Side-chain swaps in a minibinder against a Bacillales Post-SET domain-containing protein

The target is a Post-SET domain-containing protein from Bacillales, possibly just one domain of it.

Target sequence: MGFLLTCSNWSFDADLQIVHADVKLEIDGETLIDEPLCIDVGLPALLLSVHEDVEPFRWAPADEWQRVPFFCCGCGDPECRAFSFIVRHKADGRLEFTEVEEREGRYPRQLGKYDIEWSAYAKQVREIGETFLRFVEHLDYRPYFKNTVETVKQQLARG

Starting binder: SRLERTLALLAALKEEYKDVAEAQVRIGRLMGHVRSAMERIEKRYAKLKEEGVLSDEEVDEIIAEMKAQTAKMFEFHFKRLKKVVKALRQ

The predicted pose of the binder on its target:
């Protein structure tokens, strides 16, 4: 049961105020993501998922940060493209990780379901959050959701 | 296809900037991601068909939407990359 989520080749688009990285997600040897994506817009929800169940809504307003898809199009707009995952914490402490296709005006369609070891998930997701904070520390970073950095810090403090 | 067109545009950009080492690395990396995404779409198609849970029409719809969204995303990244590599030559 292998869970691998990494972000590399971090970059900042000062015009868009978006943080990009090359995202690689592999679960049980299957590559689900291997693309350059916007990673800051959905990062608060990704960190929340370490502690709580999350269900994405691709069309969520930015201040409903808990529902923003974890990763999205490099333009920063999940409506353009979203990588949507439902995270459920099971009674045994493991995670049910469901890849879904969010469709405008329709129920989400399940694309795959995976069983994830919590400790591996938490470690890797928290490392991304910590790397993000270090990366933006020296930037004139003005995210659209103005509480992005504060919210990331709050979620990291929970662990 | 749109993804194949993007690869061709990246190859042309790579040739245009053959004298700029950092541009070669960045363009090559994006080309690798486009190729990886094309392979992943093919694998997703095969997996969904093998599982047999969804109808052929549903699988085709999923794959068509994945292709369209993926193409749109890489077209955005191509445009951004062009600006970056132009700046590197200066």
């Amino acid at each position: 049961m292998g869970f691998l989520l990494t972000c590399s080749n971090w970059s900042f688009d000062a015009d868009l105020q978006i943080v990009h990285a090359d995202v690689k997600l592999e679960i049980d040897g299957e590559t689900l993501i291997d693309e350059p994506l916007c990673i800051d817009v959905g990062l608060p929800a990704l960190l929340l998922s370490v502690h709580e169940d999350v269900e994405p809504f691709r069309w969520a307003p930015a201040d409903e940060w808990q529902r923003v898809p974890f990763f999205c199009c490099g333009c920063g707009d999940p409506e353009c493209r979203a990588f949507s995952f439902i995270v459920r914490h099971k009674a045994d402490g493991r995670l049910e990780f469901t890849e879904v296709e969010e469709r405008e005006g329709r129920y989400p369609r399940q694309l795959g379901k995976y069983d994830i070891e919590w400790s591996a998930y938490a470690k890797q997701v928290r490392e991304i959050g910590e790397t993000f904070l270090r990366f933006v520390e020296h930037l004139d970073y003005r995210p659209y959701f103005k509480n992005t950095v504060e919210t990331v810090k709050q979620q990291l403090a929970r662990g | 296809s749109r993804l194949e067109r993007t690869l061709a545009l990246l190859a042309a950009l790579k040739e245009e900037y053959k004298d700029v080492a950092e541009a070669q690395v960045r363009i090559g990396r994006l080309m690798g991601h486009v190729r990886s995404a094309m392979e992943r779409i093919e694998k997703r198609y095969a997996k969904l068909k093998e599982e047999g849970v969804l109808s052929d029409e549903e699988v085709d719809e999923i794959i068509a939407e994945m292709k369209a969204q993926t193409a749109k995303m890489f077209e955005f990244h191509f445009k951004r990359l062009k600006k970056v590599v132009k700046a590197l030559r200066q």

Every structure and outcome here reflects a computed prediction of the interface, not a lab measurement.

Against the starting design, our first parent, R44->V in helix 2 is predicted to give a far poorer binder. The binder's R44 forms a salt bridge with target E99. Valine has neither the charge nor the reach for that, and the variant has no reliable bound pose.

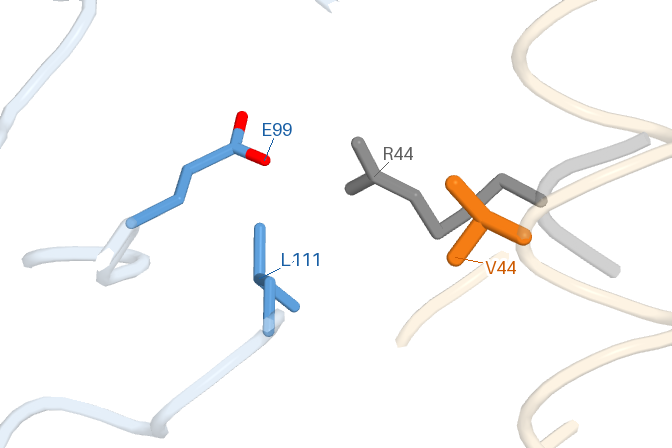
R44->V near target E99 and L111, with the old side chain in gray, the new one in orange and target residues in blue. Dashes in these pictures mark polar contacts in a single prediction; some don't hold up in repeat predictions, and the text doesn't count them.

Next to the parent, the H33->N variant is modelled to bind worse. From helix 2, histidine lies against target D22, D34, E35 and P36, hydrogen bonding to D22 and the backbone of D34. Asparagine keeps only the P36 contact, probably because it is too small to span this acidic patch.

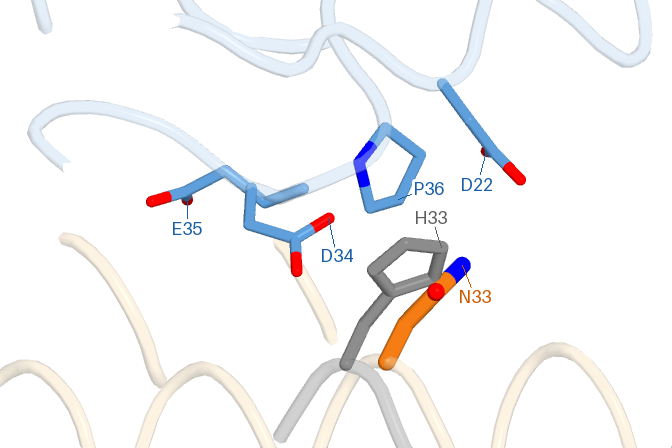
H33->N with target D22, D34, E35 and P36.

The binder bearing R44->H is expected to fall far short of the parent. The bridge to target E99 goes, and no convincing complex emerges. Histidine is shorter than arginine and mostly neutral, so polarity alone seems insufficient here.

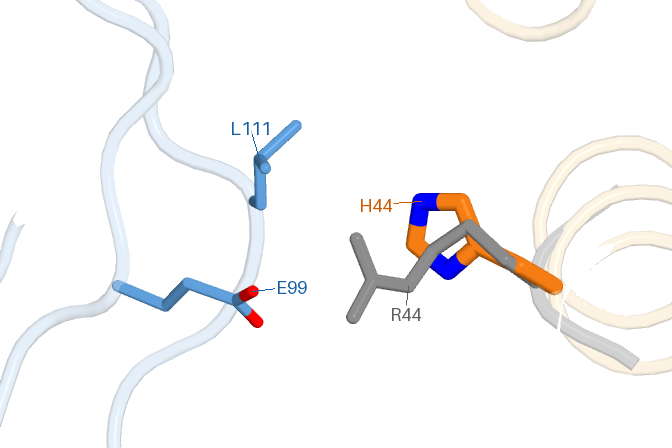
R44->H with target E99 and L111.

Compared with the parent, R44->D also makes predicted binding far worse. An acid replaces the partner of target E99, plausibly turning attraction into repulsion, though the pose is too uncertain to show it. Like valine and histidine, aspartate lacks arginine's long, positive side chain.

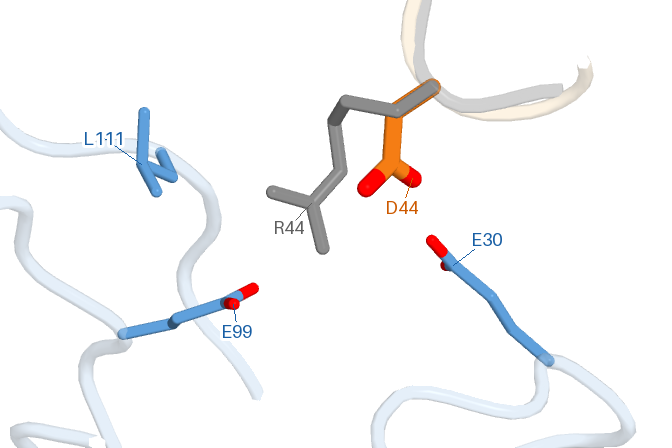
R44->D laid onto the parent's pose, with target E30, E99 and L111.

The E65->Y variant, in helix 3, is computed to bind better than the parent and takes its place. Glutamate only grazes target E101, whereas tyrosine rests against E101 and R103 and hydrogen bonds to target R58. Binder E61 also gains packing and a salt bridge with target R103, while binder E58 loses its backbone hydrogen bond to target R109. Either the new contacts or the removal of an acid beside E101 could account for the gain.

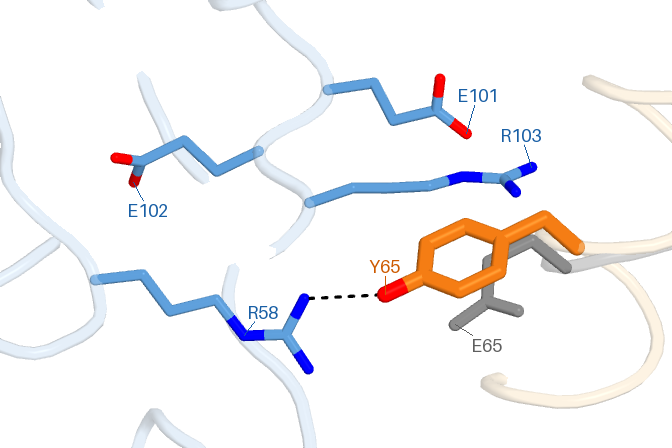
E65->Y with target R58, E101, E102 and R103.

The binder carrying R80->Y outperforms the parent in the prediction, so this helix 3 swap is kept too. Arginine has a salt bridge to target D13, plus packing and a hydrogen bond with target H20. Tyrosine simply leans on D13, and binder E61 stops packing against target R103. These contacts don't explain the improvement.

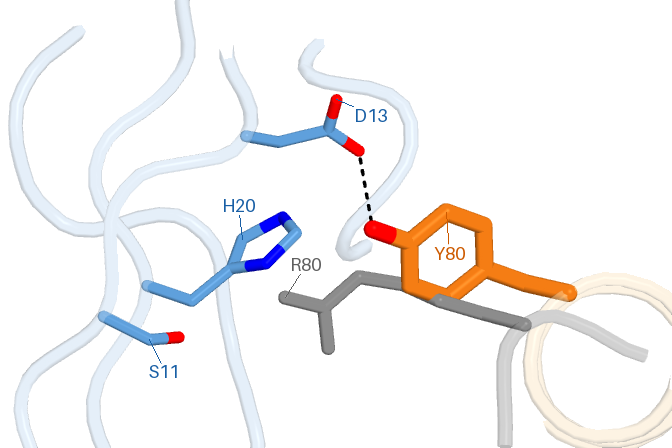
R80->Y with target S11, D13 and H20.

Against the parent, which now has Y65 and Y80, E61->L is predicted to leave a much poorer binder. This helix 3 glutamate forms salt bridges with the target's R103, R106 and R109. Leucine offers that basic cluster no countercharge, which is probably why the binder can no longer be placed with confidence.

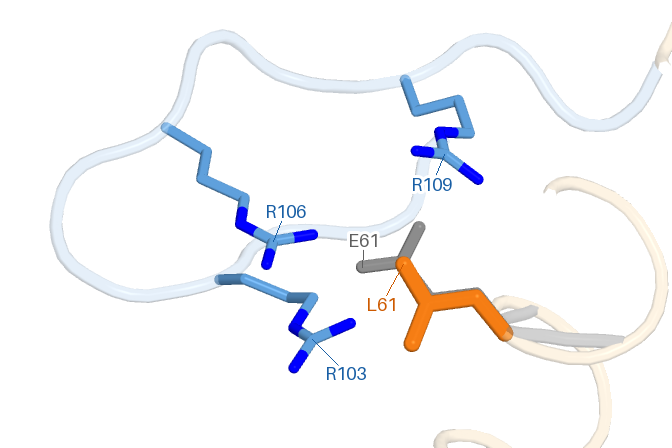
E61->L laid onto the parent's pose, with target R103, R106 and R109.

Next to the parent, the L54->Y variant is modelled to bind far better, and it becomes the new parent. The leucine sits in a binder loop and makes no consistent contact. Tyrosine lies against target R109 and hydrogen bonds to the backbone of target Q110, so its longer, polar-tipped side chain appears to extend the interface. Elsewhere, binder R29 and Q69 gain contact with target N9 and R81, respectively.

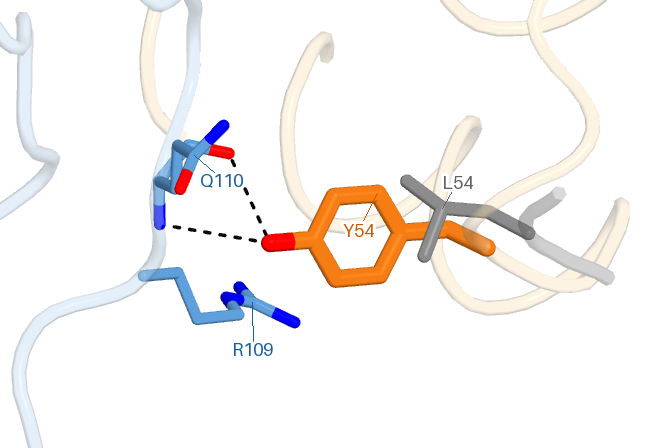
L54->Y with target R109 and Q110.

The binder bearing E61->R is expected to underperform the parent by a wide margin. In this parent, the glutamate pairs with target R106 and R109. With arginine there is no dependable pose, presumably because a positive charge now faces other positive charges. Since neutral leucine is also very costly, losing the acid may be damaging enough by itself.

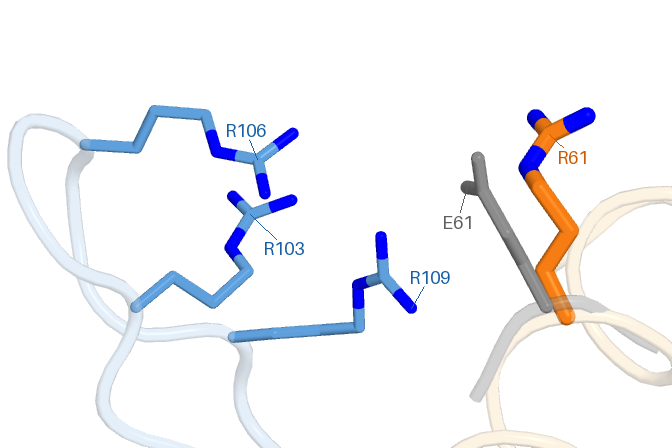
E61->R with target R103, R106 and R109.

Relative to the parent, Y65->R weakens predicted binding. Arginine still touches target E101 and R103 and even adds a salt bridge to E101, but it loses the hydrogen bond to target R58 and brings its charge close to target R103 and R109. That repulsion likely outweighs the new bridge, so check all the neighbours before counting on a charge pair.

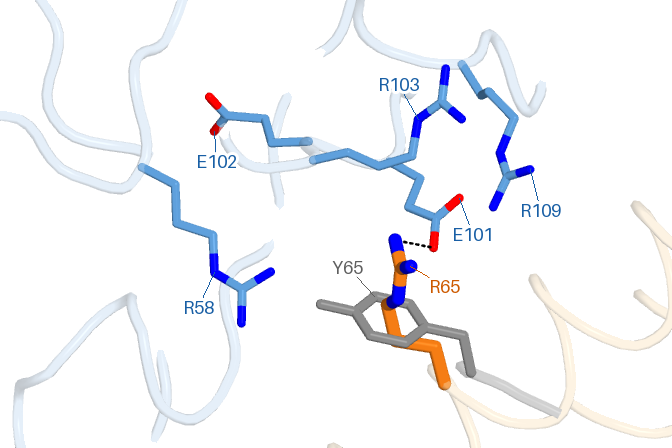
Y65->R with target R58, E101, R103 and R109.

The Q69->F variant, in helix 3, is computed to bind far worse than the parent. Both side chains lie against target R81, but the surrounding contacts shift. Binder R44 and Y65 gain contacts with target L111, while binder K47 loses its hydrogen bond to target Y114, and binder Y65 and M73 come off target R103 and E35, respectively. The bulky ring may be nudging the helices out of their preferred fit.

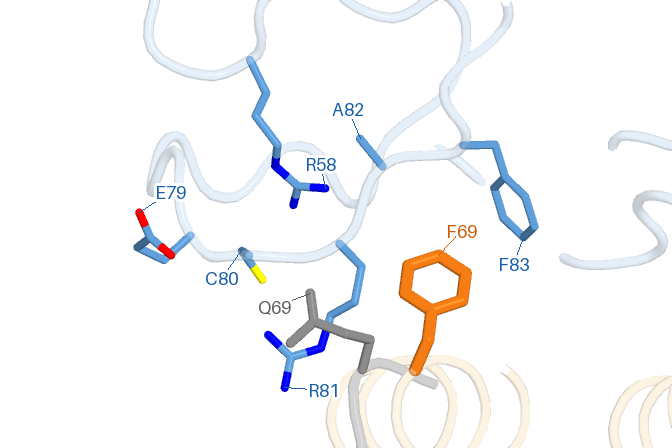
Q69->F with target R58, E79, C80, R81, A82 and F83.

The binder carrying F74->M trails the parent in predicted binding. Either residue at this helix 3 position touches target E35, so the contacts offer no clear reason. A rigid ring may simply hold its place better than flexible methionine.

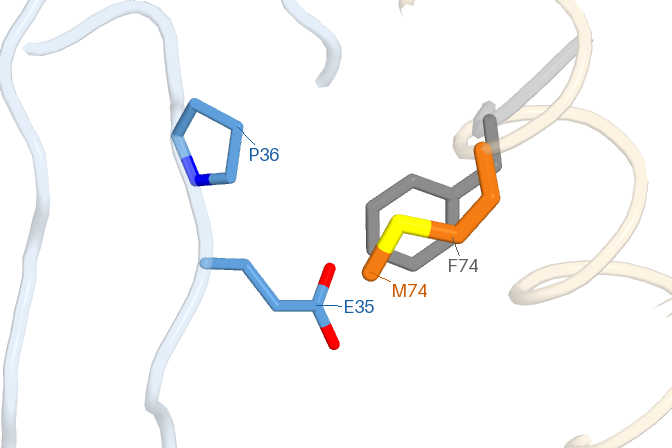
F74->M with target E35 and P36.

Against the parent, M73->S is predicted to make a better binder, and it is carried forward. Methionine reaches from helix 3 to target E35, L37, C73 and R81, while serine touches only R81. Lost contacts don't explain a gain, although a small polar residue might fit more comfortably near the charged E35 and R81.

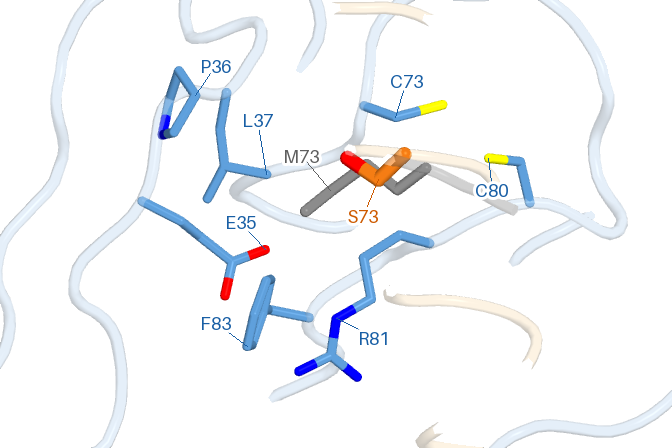
M73->S with target E35, L37, C73 and R81 and their neighbours.

Next to this updated parent, the H77->W variant is modelled to bind about equally well and is not kept. Both rings sit against target P36 from helix 3. Tryptophan moves the hydrogen bond from the target backbone at C73 to that at P36 and adds contact with target H20 and G74. Binder Y80 gains a hydrogen bond to target D13, but binder R29, L30 and H33 all lose some packing, so the changes may cancel.

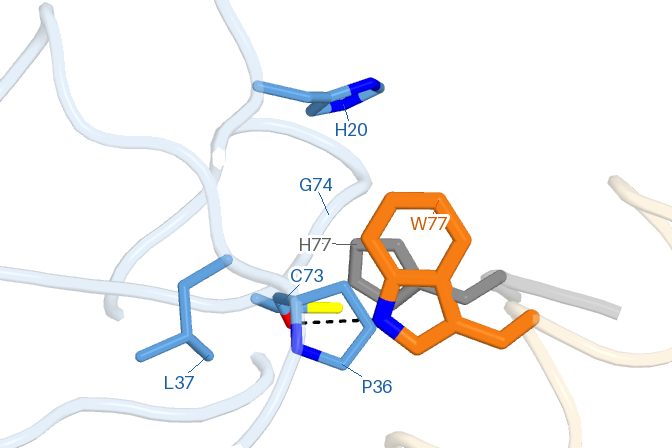
H77->W with target H20, P36, C73 and G74.

The binder bearing Y65->Q is expected to perform much like the parent, so tyrosine stays. Glutamine only brushes target E101, giving up the ring's packing and the hydrogen bond to target R58. Binder E61 also loses its bridges to target R103 and R106, and binder K47 its packing against target E30. Since glutamate and arginine both rank below tyrosine, being uncharged may matter more here than being aromatic.

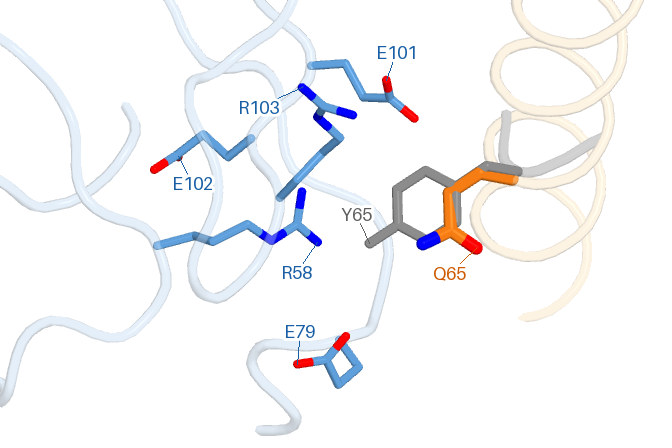
Y65->Q with target R58, E101 and R103.

Compared with the parent, K47->R in helix 2 leaves predicted binding about unchanged, and lysine is retained. Both form a salt bridge with target E30 and a hydrogen bond with target Y114. Arginine trades packing against E30 for a hydrogen bond to the backbone of target L111. Either long, positive side chain seems to serve.

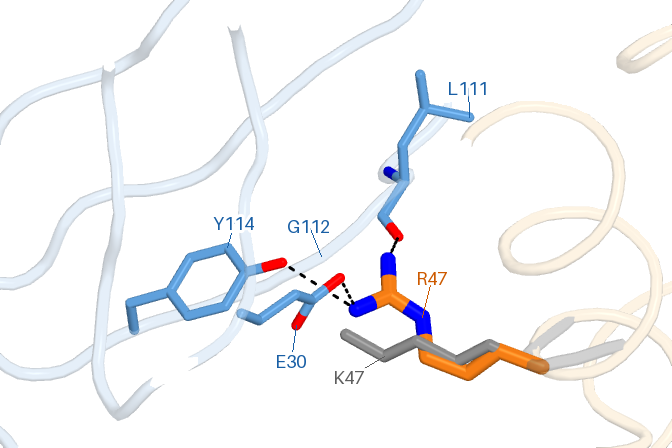
K47->R with target E30, L111 and Y114.

The best design overall combines L54->Y, E65->Y, M73->S and R80->Y. It is predicted to bind far better than the start, with a confidently modelled interface.

Final binder: SRLERTLALLAALKEEYKDVAEAQVRIGRLMGHVRSAMERIEKRYAKLKEEGVYSDEEVDEIIAYMKAQTAKSFEFHFKYLKKVVKALRQ

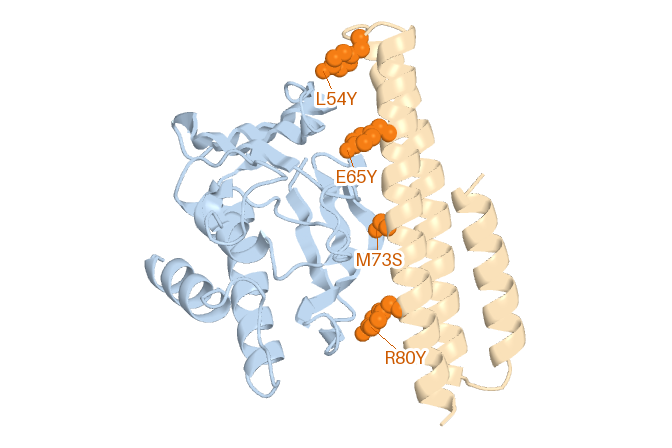
The whole final complex, with the target in pale blue, the binder in pale orange and side chains that differ from the start as orange spheres.

For this target, the predictions favor matching charge patch by patch. On binder helix 2, that means arginine at 44 for target E99, lysine or arginine at 47 for target E30, and histidine over asparagine at 33, beside target D22 and D34. Binder S36 and R40 also engage target D34 and E35, respectively, though no swap tests them. On helix 3, it means glutamate at 61, facing the target's arginine cluster.

Elsewhere on the binder, the predictions favor tyrosine at loop position 54 to reach target R109 and Q110, uncharged tyrosine or glutamine at 65, glutamine at 69, a small serine at 73, phenylalanine at 74 and tyrosine at 80, with either histidine or tryptophan at 77. They argue most strongly against giving up the charge of R44 or E61 or putting phenylalanine at 69, and less strongly against a charge at 65, asparagine at 33 or methionine at 74.